Fitting a nanobody to a thioredoxin family protein

The surface this nanobody covers is mostly loop, with a short stretch of helix beside it. It belongs to a thioredoxin family protein from Actinomycetota.

Target sequence: MEITLQYFDGCPNWTTVERQLTELISGRPDLTLRRELVATAEQAERIGFRGSPSILVDGIDPFAYPNAPVGLACRIYATPAGPAGAPTKAQLREVLGDV

Starting nanobody: EVQLVESGGGLVQPGGSLRLSCAASGFNFDDYLMSWVRQAPGKGLEWVATISMYGGFIDYVDSVKGRFTISRDNAKKSLYLQMNSLRAEDTAVYYCAAIDLSKPIEPGYYNYRGQGTLVTVSS

Modelled complex:
Amino acid sequence: MEITLQYFDGCPNWTTVERQLTELISGRPDLTLRRELVATAEQAERIGFRGSPSILVDGIDPFAYPNAPVGLACRIYATPAGPAGAPTKAQLREVLGDV
Amino acid sequence: EVQLVESGGGLVQPGGSLRLSCAASGFNFDDYLMSWVRQAPGKGLEWVATISMYGGFIDYVDSVKGRFTISRDNAKKSLYLQMNSLRAEDTAVYYCAAIDLSKPIEPGYYNYRGQGTLVTVSS
């Protein structure tokens, strides 16, 4: 199972997600982490980038919501404690599953 | 200087309505997520509602869904909360808060928060 972390340097919350994903996949040889920099608005439009950070599990965004704007921007995540720039660690663990 | 000034609080009976306003200045209001948060007596801060820069993302805590409506007017640099069907448990100081997602975010952290307006729901 390939986990893709799509990110834009202008939205720094991806570094928290990268650290948490690295921790969560530790000891899970079935999981691999790939990083993908989205550097331009043209690239964001081409790949349908819904903001930084985006997390894809085998190419599918488990956090997708309707009408999320495509573009080179910071992504909003709904969490139990309110809006955030990244999912919680618990939310990340849940989408990675037990395999 | 950044200012968020809340108004519209007061005393209201259960089942009543209030409309809160927040006037923003000193920052680029259009670039911030805006939230209402509240603090009931003896409790910590509770997130209530959030609206994105142009209204594409709106969310509420479950306890107020269907009763409260958040809105914003970027031309007036103002945030609003329409509160209907008020209950005693809605009694709190309500704060306007701004979040810039381009900065590192600590859980429960807001870039700016106002001084609050008191809402009391009592018979």

All structures and outcomes here are computed, not measured. Residues are numbered sequentially along each chain, without an antibody scheme.

At the start, binder L33 in CDR1, F57 in CDR2 and L101 in CDR3 gather around target I76. Binder W47 and T50 lie against target P83, while CDR3 also reaches target P12 and N13 in the helix. Each mutant is built on the best design so far, and its edits are dropped unless it improves on that design.

Problem: Binder L33 rests on target I76. Is L33V predicted to hold the target more firmly than the starting design does?

Solution: Yes, the predicted hold is firmer, and the edit is kept. Valine still meets target I76, and binder I99 now settles against target P83. The shorter side chain may let its neighbors sit closer.

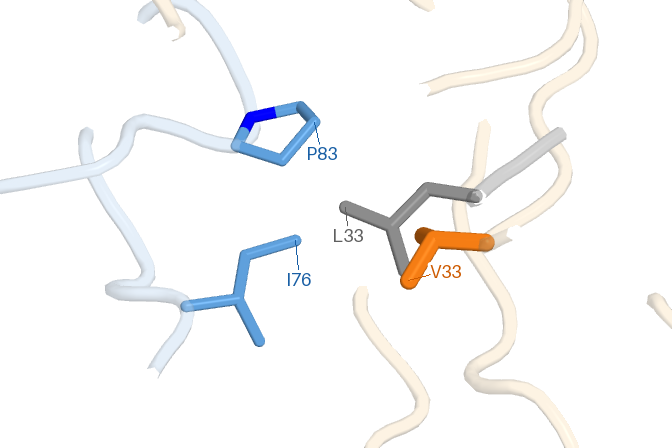
L33V beside target I76 and P83, with the old side chain gray, the new one orange and target residues blue. Each close-up shows one of several predicted models, with close polar atoms joined by dashes; a bond that most other predictions lack is treated as absent in the text.

Problem: Binder G56 grazes target Y65 and P66, L101 lies against target I76, and P107 against target A84. Do G56D, L101V and P107G tighten or loosen the modelled complex?

Solution: They loosen it greatly, leaving no reliable placement for the nanobody. Trimming two nonpolar contacts could be responsible, as could replacing a flexible glycine.

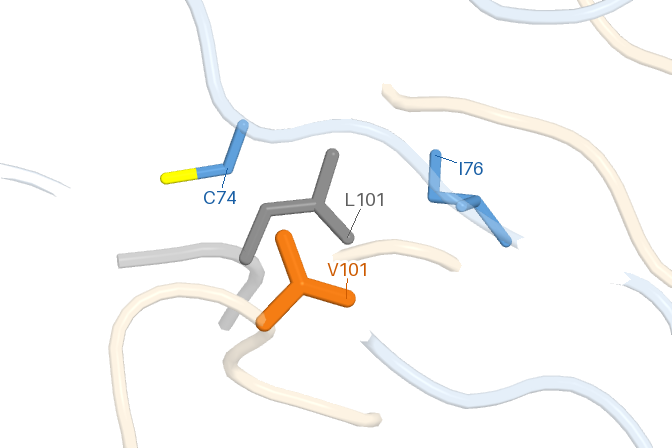
L101V beside target C74 and I76.

Problem: Binder K103 only brushes target N13. Is the K103N mutant expected to bind less well than the best design so far?

Solution: Yes, weaker binding is expected. Asparagine brushes the same residue, so the contacts do not explain the loss.

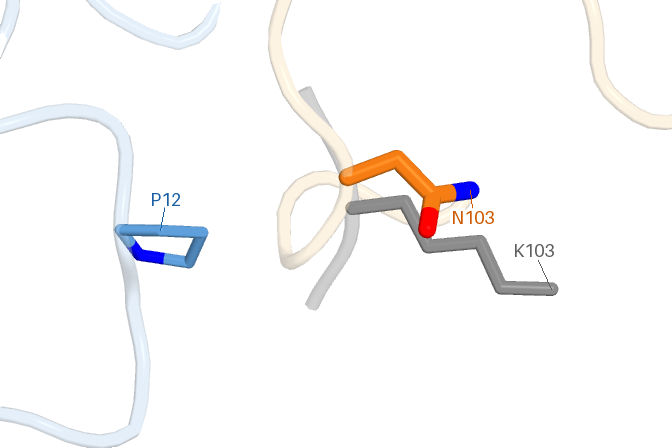
K103N beside target P12.

Problem: Binder T50 meets target P83, F57 spans target Y65, I76, Y77 and A78, and K103 skims target N13. Do T50F, F57W and K103F give a firmer predicted hold?

Solution: No, a weaker one is predicted. F50 adds target I76 and A78, and F103 makes a backbone hydrogen bond to target N13, but W57 loses target Y77 and A78. The two enlarged CDR2 residues may compete for room.

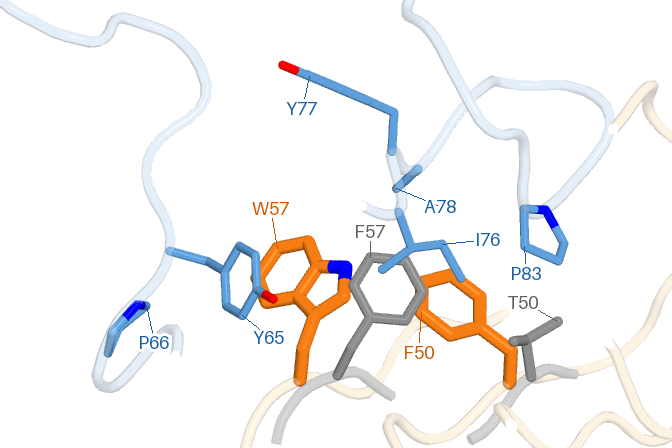
F57W and T50F among target Y65, I76, Y77, A78 and P83.

Problem: Binder V33 sits on target I76, S102 grazes target P12 and C74, and P104 leans on target P12. In the model, do V33Y, S102A and P104L tighten or loosen the complex?

Solution: They loosen it sharply, and no dependable pose emerges. Tyrosine may be too large where valine outperforms leucine, though the other edits could contribute.

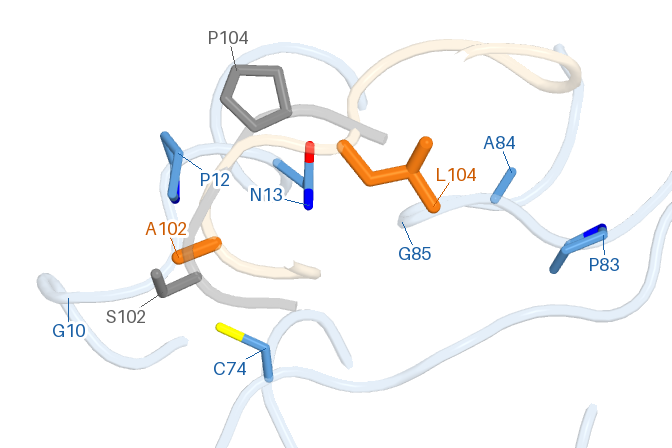
P104L and S102A near target P12, N13 and C74.

Problem: The ring of binder F57 covers target Y65, I76, Y77 and A78. Should we anticipate weaker binding from F57V?

Solution: Yes, far weaker binding is anticipated, with no convincing fit. Valine probably cannot reach across a patch that suits a broad, flat ring.

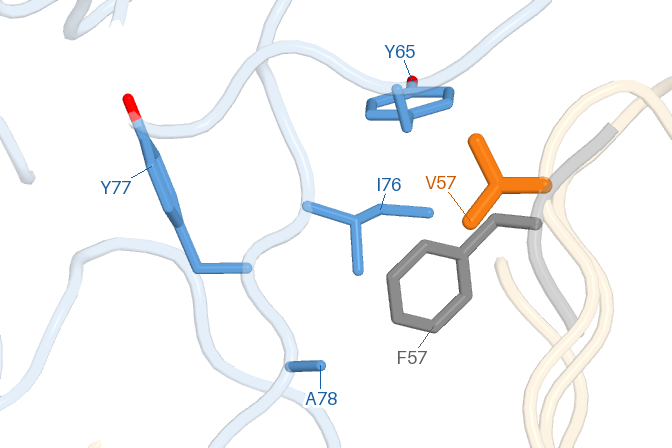
F57V beside target Y65, I76, Y77 and A78.

Problem: Binder I99 contacts target P83, S102 skims target P12 and C74, and P104 rests on target P12. Are I99L, S102R and P104I predicted to secure the target more firmly?

Solution: Yes, and all three carry forward. L99 and I104 keep their predecessors' partners, R102 brushes target G10, P12 and C74, and binder W47 loses target A81. The new nonpolar side chains may fit the target's prolines better, but no single edit can take the credit.

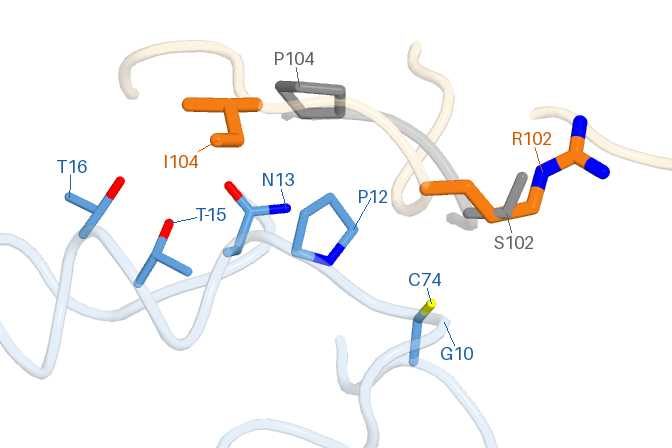
P104I and S102R near target G10, P12, N13 and C74.

Problem: Binder S35 grazes target P83, G108 grazes target A81, and Y110 presses on target P83. Do S35T, G108A and Y110G make the computed complex tighter or looser?

Solution: Much looser. G110 has no stable contact, binder K103 loses a backbone hydrogen bond to target N13, and binder I104 shifts from target P12 to A84. Added packing on target Y77 and C74 does not compensate. Removing the tyrosine may unsettle CDR3.

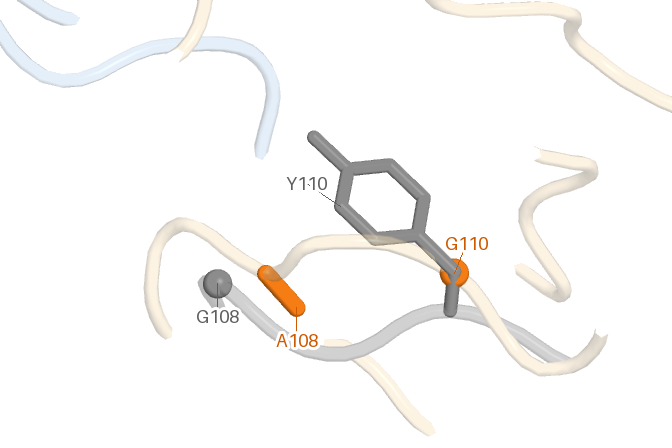
Y110G and G108A, with the old binder laid onto the new pose.

Problem: Binder T50 lies against target P83. Would T50K be expected to weaken binding?

Solution: Yes, much weaker binding is expected, and the nanobody's position becomes uncertain. A long, charged lysine probably fits poorly against this nonpolar spot.

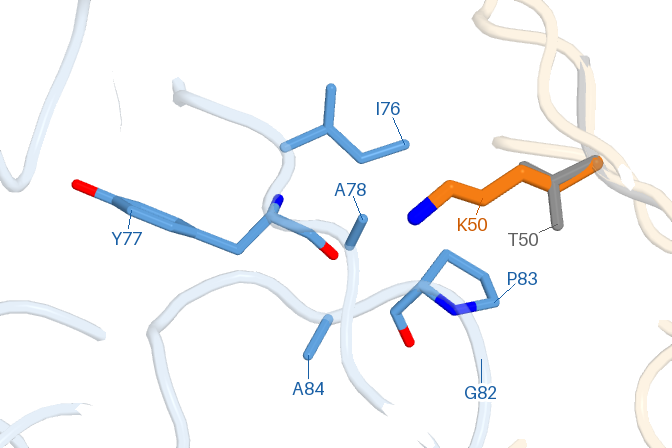
T50K laid onto the earlier design's pose, near target I76, A78 and P83.

Problem: Binder S35 makes only glancing contact with target P83. Does S35T alone give a firmer modelled grip?

Solution: No, the modelled grip is weaker. Threonine makes the same glancing contact, so the interface offers no clear reason.

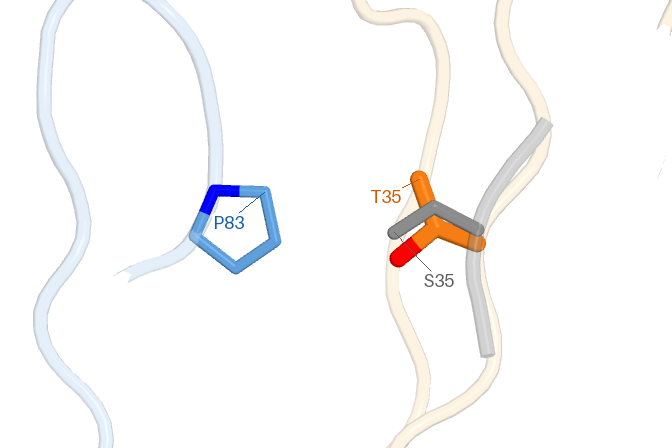
S35T beside target P83.

Problem: Binder F57 covers target Y65, I76 and A78, L99 meets target P83, and P107 meets target A84. Do F57Q, L99I and P107Y tighten or loosen the predicted complex?

Solution: They loosen it. Y107 extends to target P87 and T88, hydrogen bonding to the former's backbone, and I99 retains target P83, but Q57 gives up target A78. Losing the ring at binder position 57 may outweigh the gains.

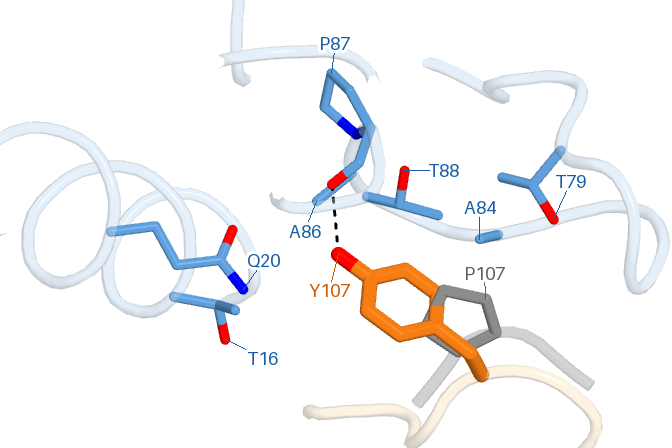
P107Y near target A84, P87 and T88.

Problem: Binder S35 skims target P83, Y110 rests on it, and R102 brushes target G10, P12 and C74. Would one anticipate poorer binding with S35I, R102F and Y110I?

Solution: Yes, poorer binding is anticipated. F102 lies against target C11 and C74, and binder I105 gains target A84 and G85. However, I110 loses target P83, and binder L101 loses its backbone hydrogen bond to target N13, which may matter more.

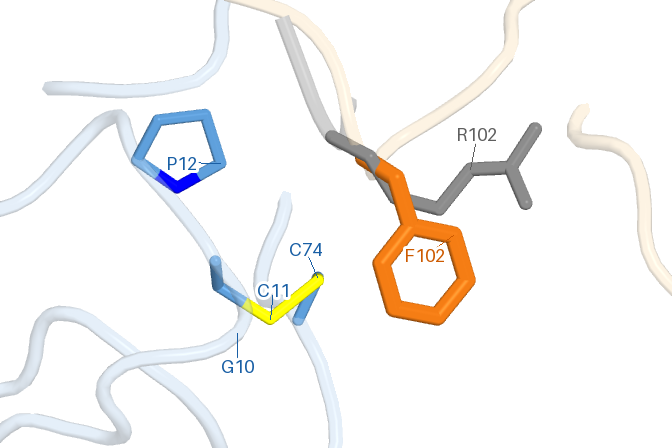
R102F beside target G10, C11, P12 and C74.

Problem: Binder L99 sits on target P83, L101 touches target C74 and I76 while its backbone bonds to target N13, and I105 grazes that asparagine. Do L99Y, L101M and I105N strengthen the predicted hold?

Solution: No, the predicted hold is far weaker, with no trustworthy pose. Tyrosine might crowd target P83, but the three effects cannot be separated.

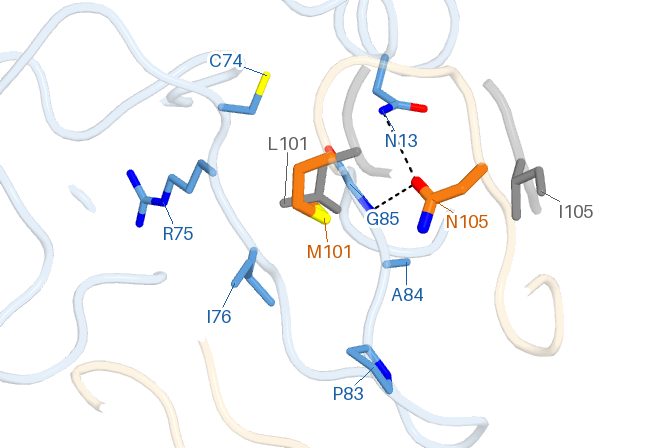
L101M and I105N near target N13, C74, I76 and A84.

Problem: Binder R102 lightly touches target G10, P12 and C74. Does R102N tighten or loosen the modelled complex?

Solution: It loosens it. N102 also makes only light contacts, and binder W47 and I105 gain some packing, but binder L101 loses its hydrogen bond to target N13. Arginine may help indirectly by positioning the loop.

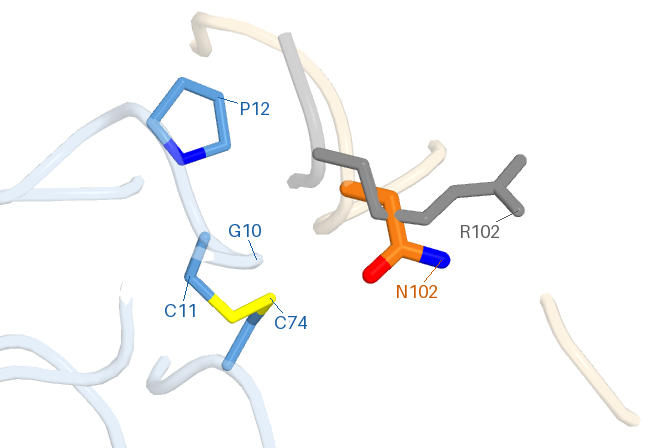
R102N beside target G10, C11, P12 and C74.

Problem: Binder V33 meets target I76, L99 meets target P83, and L101 engages target N13, C74 and I76. Should we expect V33L, L99I and L101M to weaken binding?

Solution: Yes, a large loss is expected. L33 keeps target I76, I99 only skims target P83, and M101 loses both target C74 and the hydrogen bond to N13. Even these conservative swaps seem to disturb a close fit.

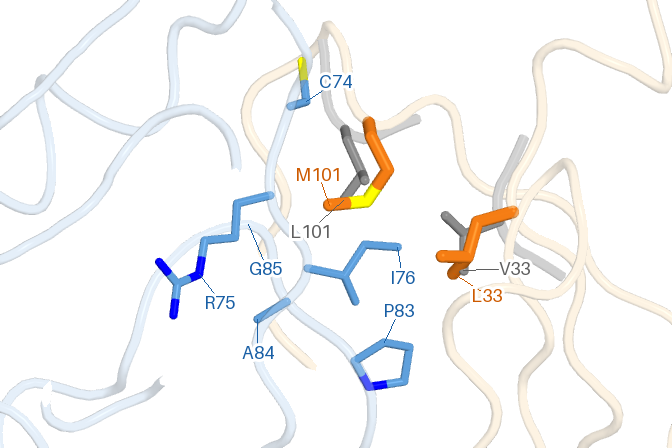
L101M and V33L near target C74, I76 and P83.

Problem: Binder V33 rests on target I76, R102 grazes target G10, P12 and C74, and I104 covers target P12. Is the predicted grip firmer with V33L, R102N and I104D?

Solution: No, it is predicted to be far weaker. All three new residues make only faint contacts, binder L101 trades target C74 for A84, and binder K103 loses its hydrogen bond to target N13. Charged aspartate is probably a poor partner for target P12.

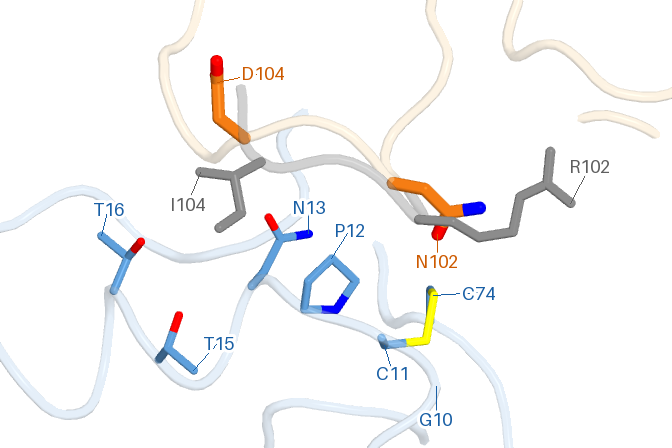
I104D and R102N near target P12, N13 and C74.

Problem: Binder D59 brushes target A78, I104 lies on target P12, and I105 skims target N13. Do D59I, I104S and I105L tighten or loosen the computed complex?

Solution: They loosen it greatly. I59 settles on target A78 and L105 still skims target N13, but S104 leaves target P12 and binder K103 again loses its hydrogen bond. This also suggests that binder position 104 needs a nonpolar side chain.

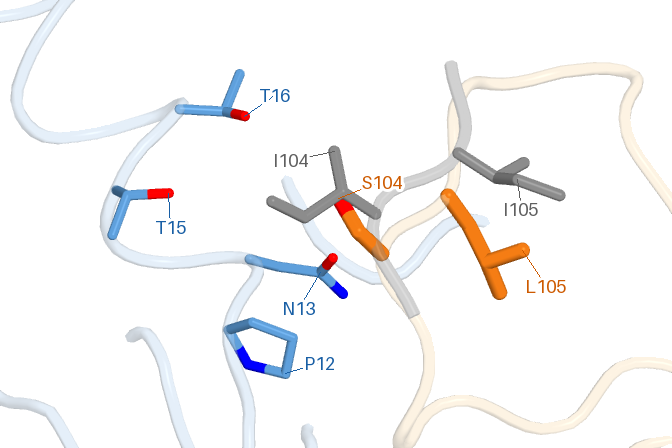
I104S and I105L beside target P12, N13, T15 and T16.

Problem: Binder I105 scarcely reaches target N13. Is the I105T mutant predicted to bind less well than the best design so far?

Solution: No, far better binding is predicted, and the edit is kept. T105 hydrogen bonds to target N13 through both backbone and side chain, bonds to the backbone of target G85, and nestles against target N13 and A84. Binder P107 also gains target T79. Threonine keeps isoleucine's branching but adds a hydroxyl, which likely suits these polar partners.

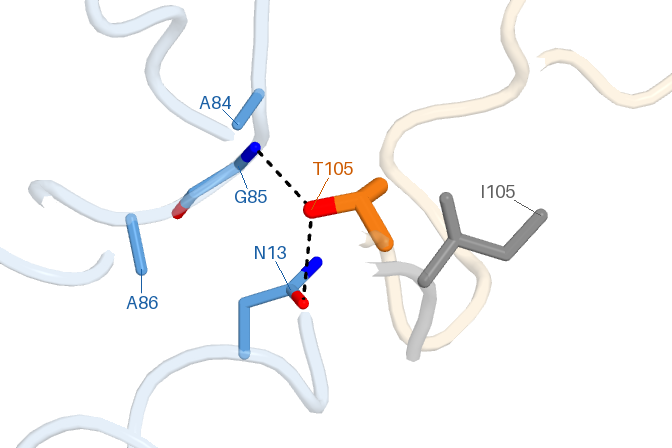
I105T beside target N13, A84, G85 and A86.

That mutant is the best overall. It carries L33V, I99L, S102R, P104I and I105T, has a confidently modelled interface, and is predicted to bind far better than the start.

Final nanobody: EVQLVESGGGLVQPGGSLRLSCAASGFNFDDYVMSWVRQAPGKGLEWVATISMYGGFIDYVDSVKGRFTISRDNAKKSLYLQMNSLRAEDTAVYYCAALDLRKITEPGYYNYRGQGTLVTVSS

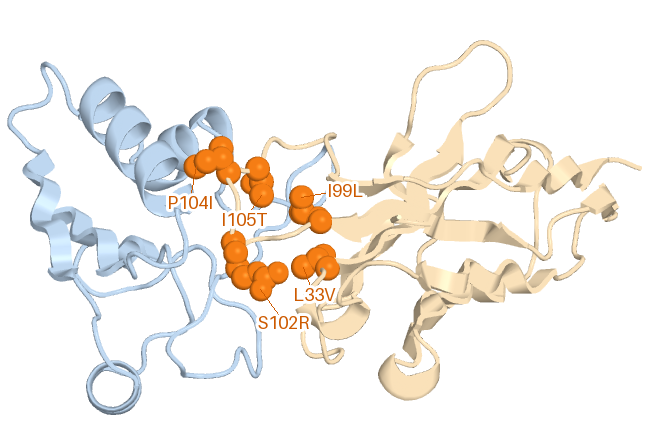
The whole final complex, with the target pale blue, the binder pale orange and side chains that differ from the start as orange spheres.

Against this target, the predictions favor closely sized nonpolar side chains over the loops. Target I76 is best served by binder V33, L101 and the ring of F57, which also spans target Y65 and A78. Target P83 is surrounded by binder W47, a compact T50, L99 and Y110.

At the helix, they favor a nonpolar binder residue at 104 for target P12, and threonine at 105 to bridge target N13 and G85. The backbone hydrogen bonds from binder L101 and K103 to target N13 look worth preserving.

On the binder, the predictions argue against lysine at 50 and a small residue at 57 and, less directly, against bulk at 33, polar residues at 104 and losing the ring at 110. They also favor keeping binder S35, R102 and K103, where a single edit costs predicted binding even at a light contact.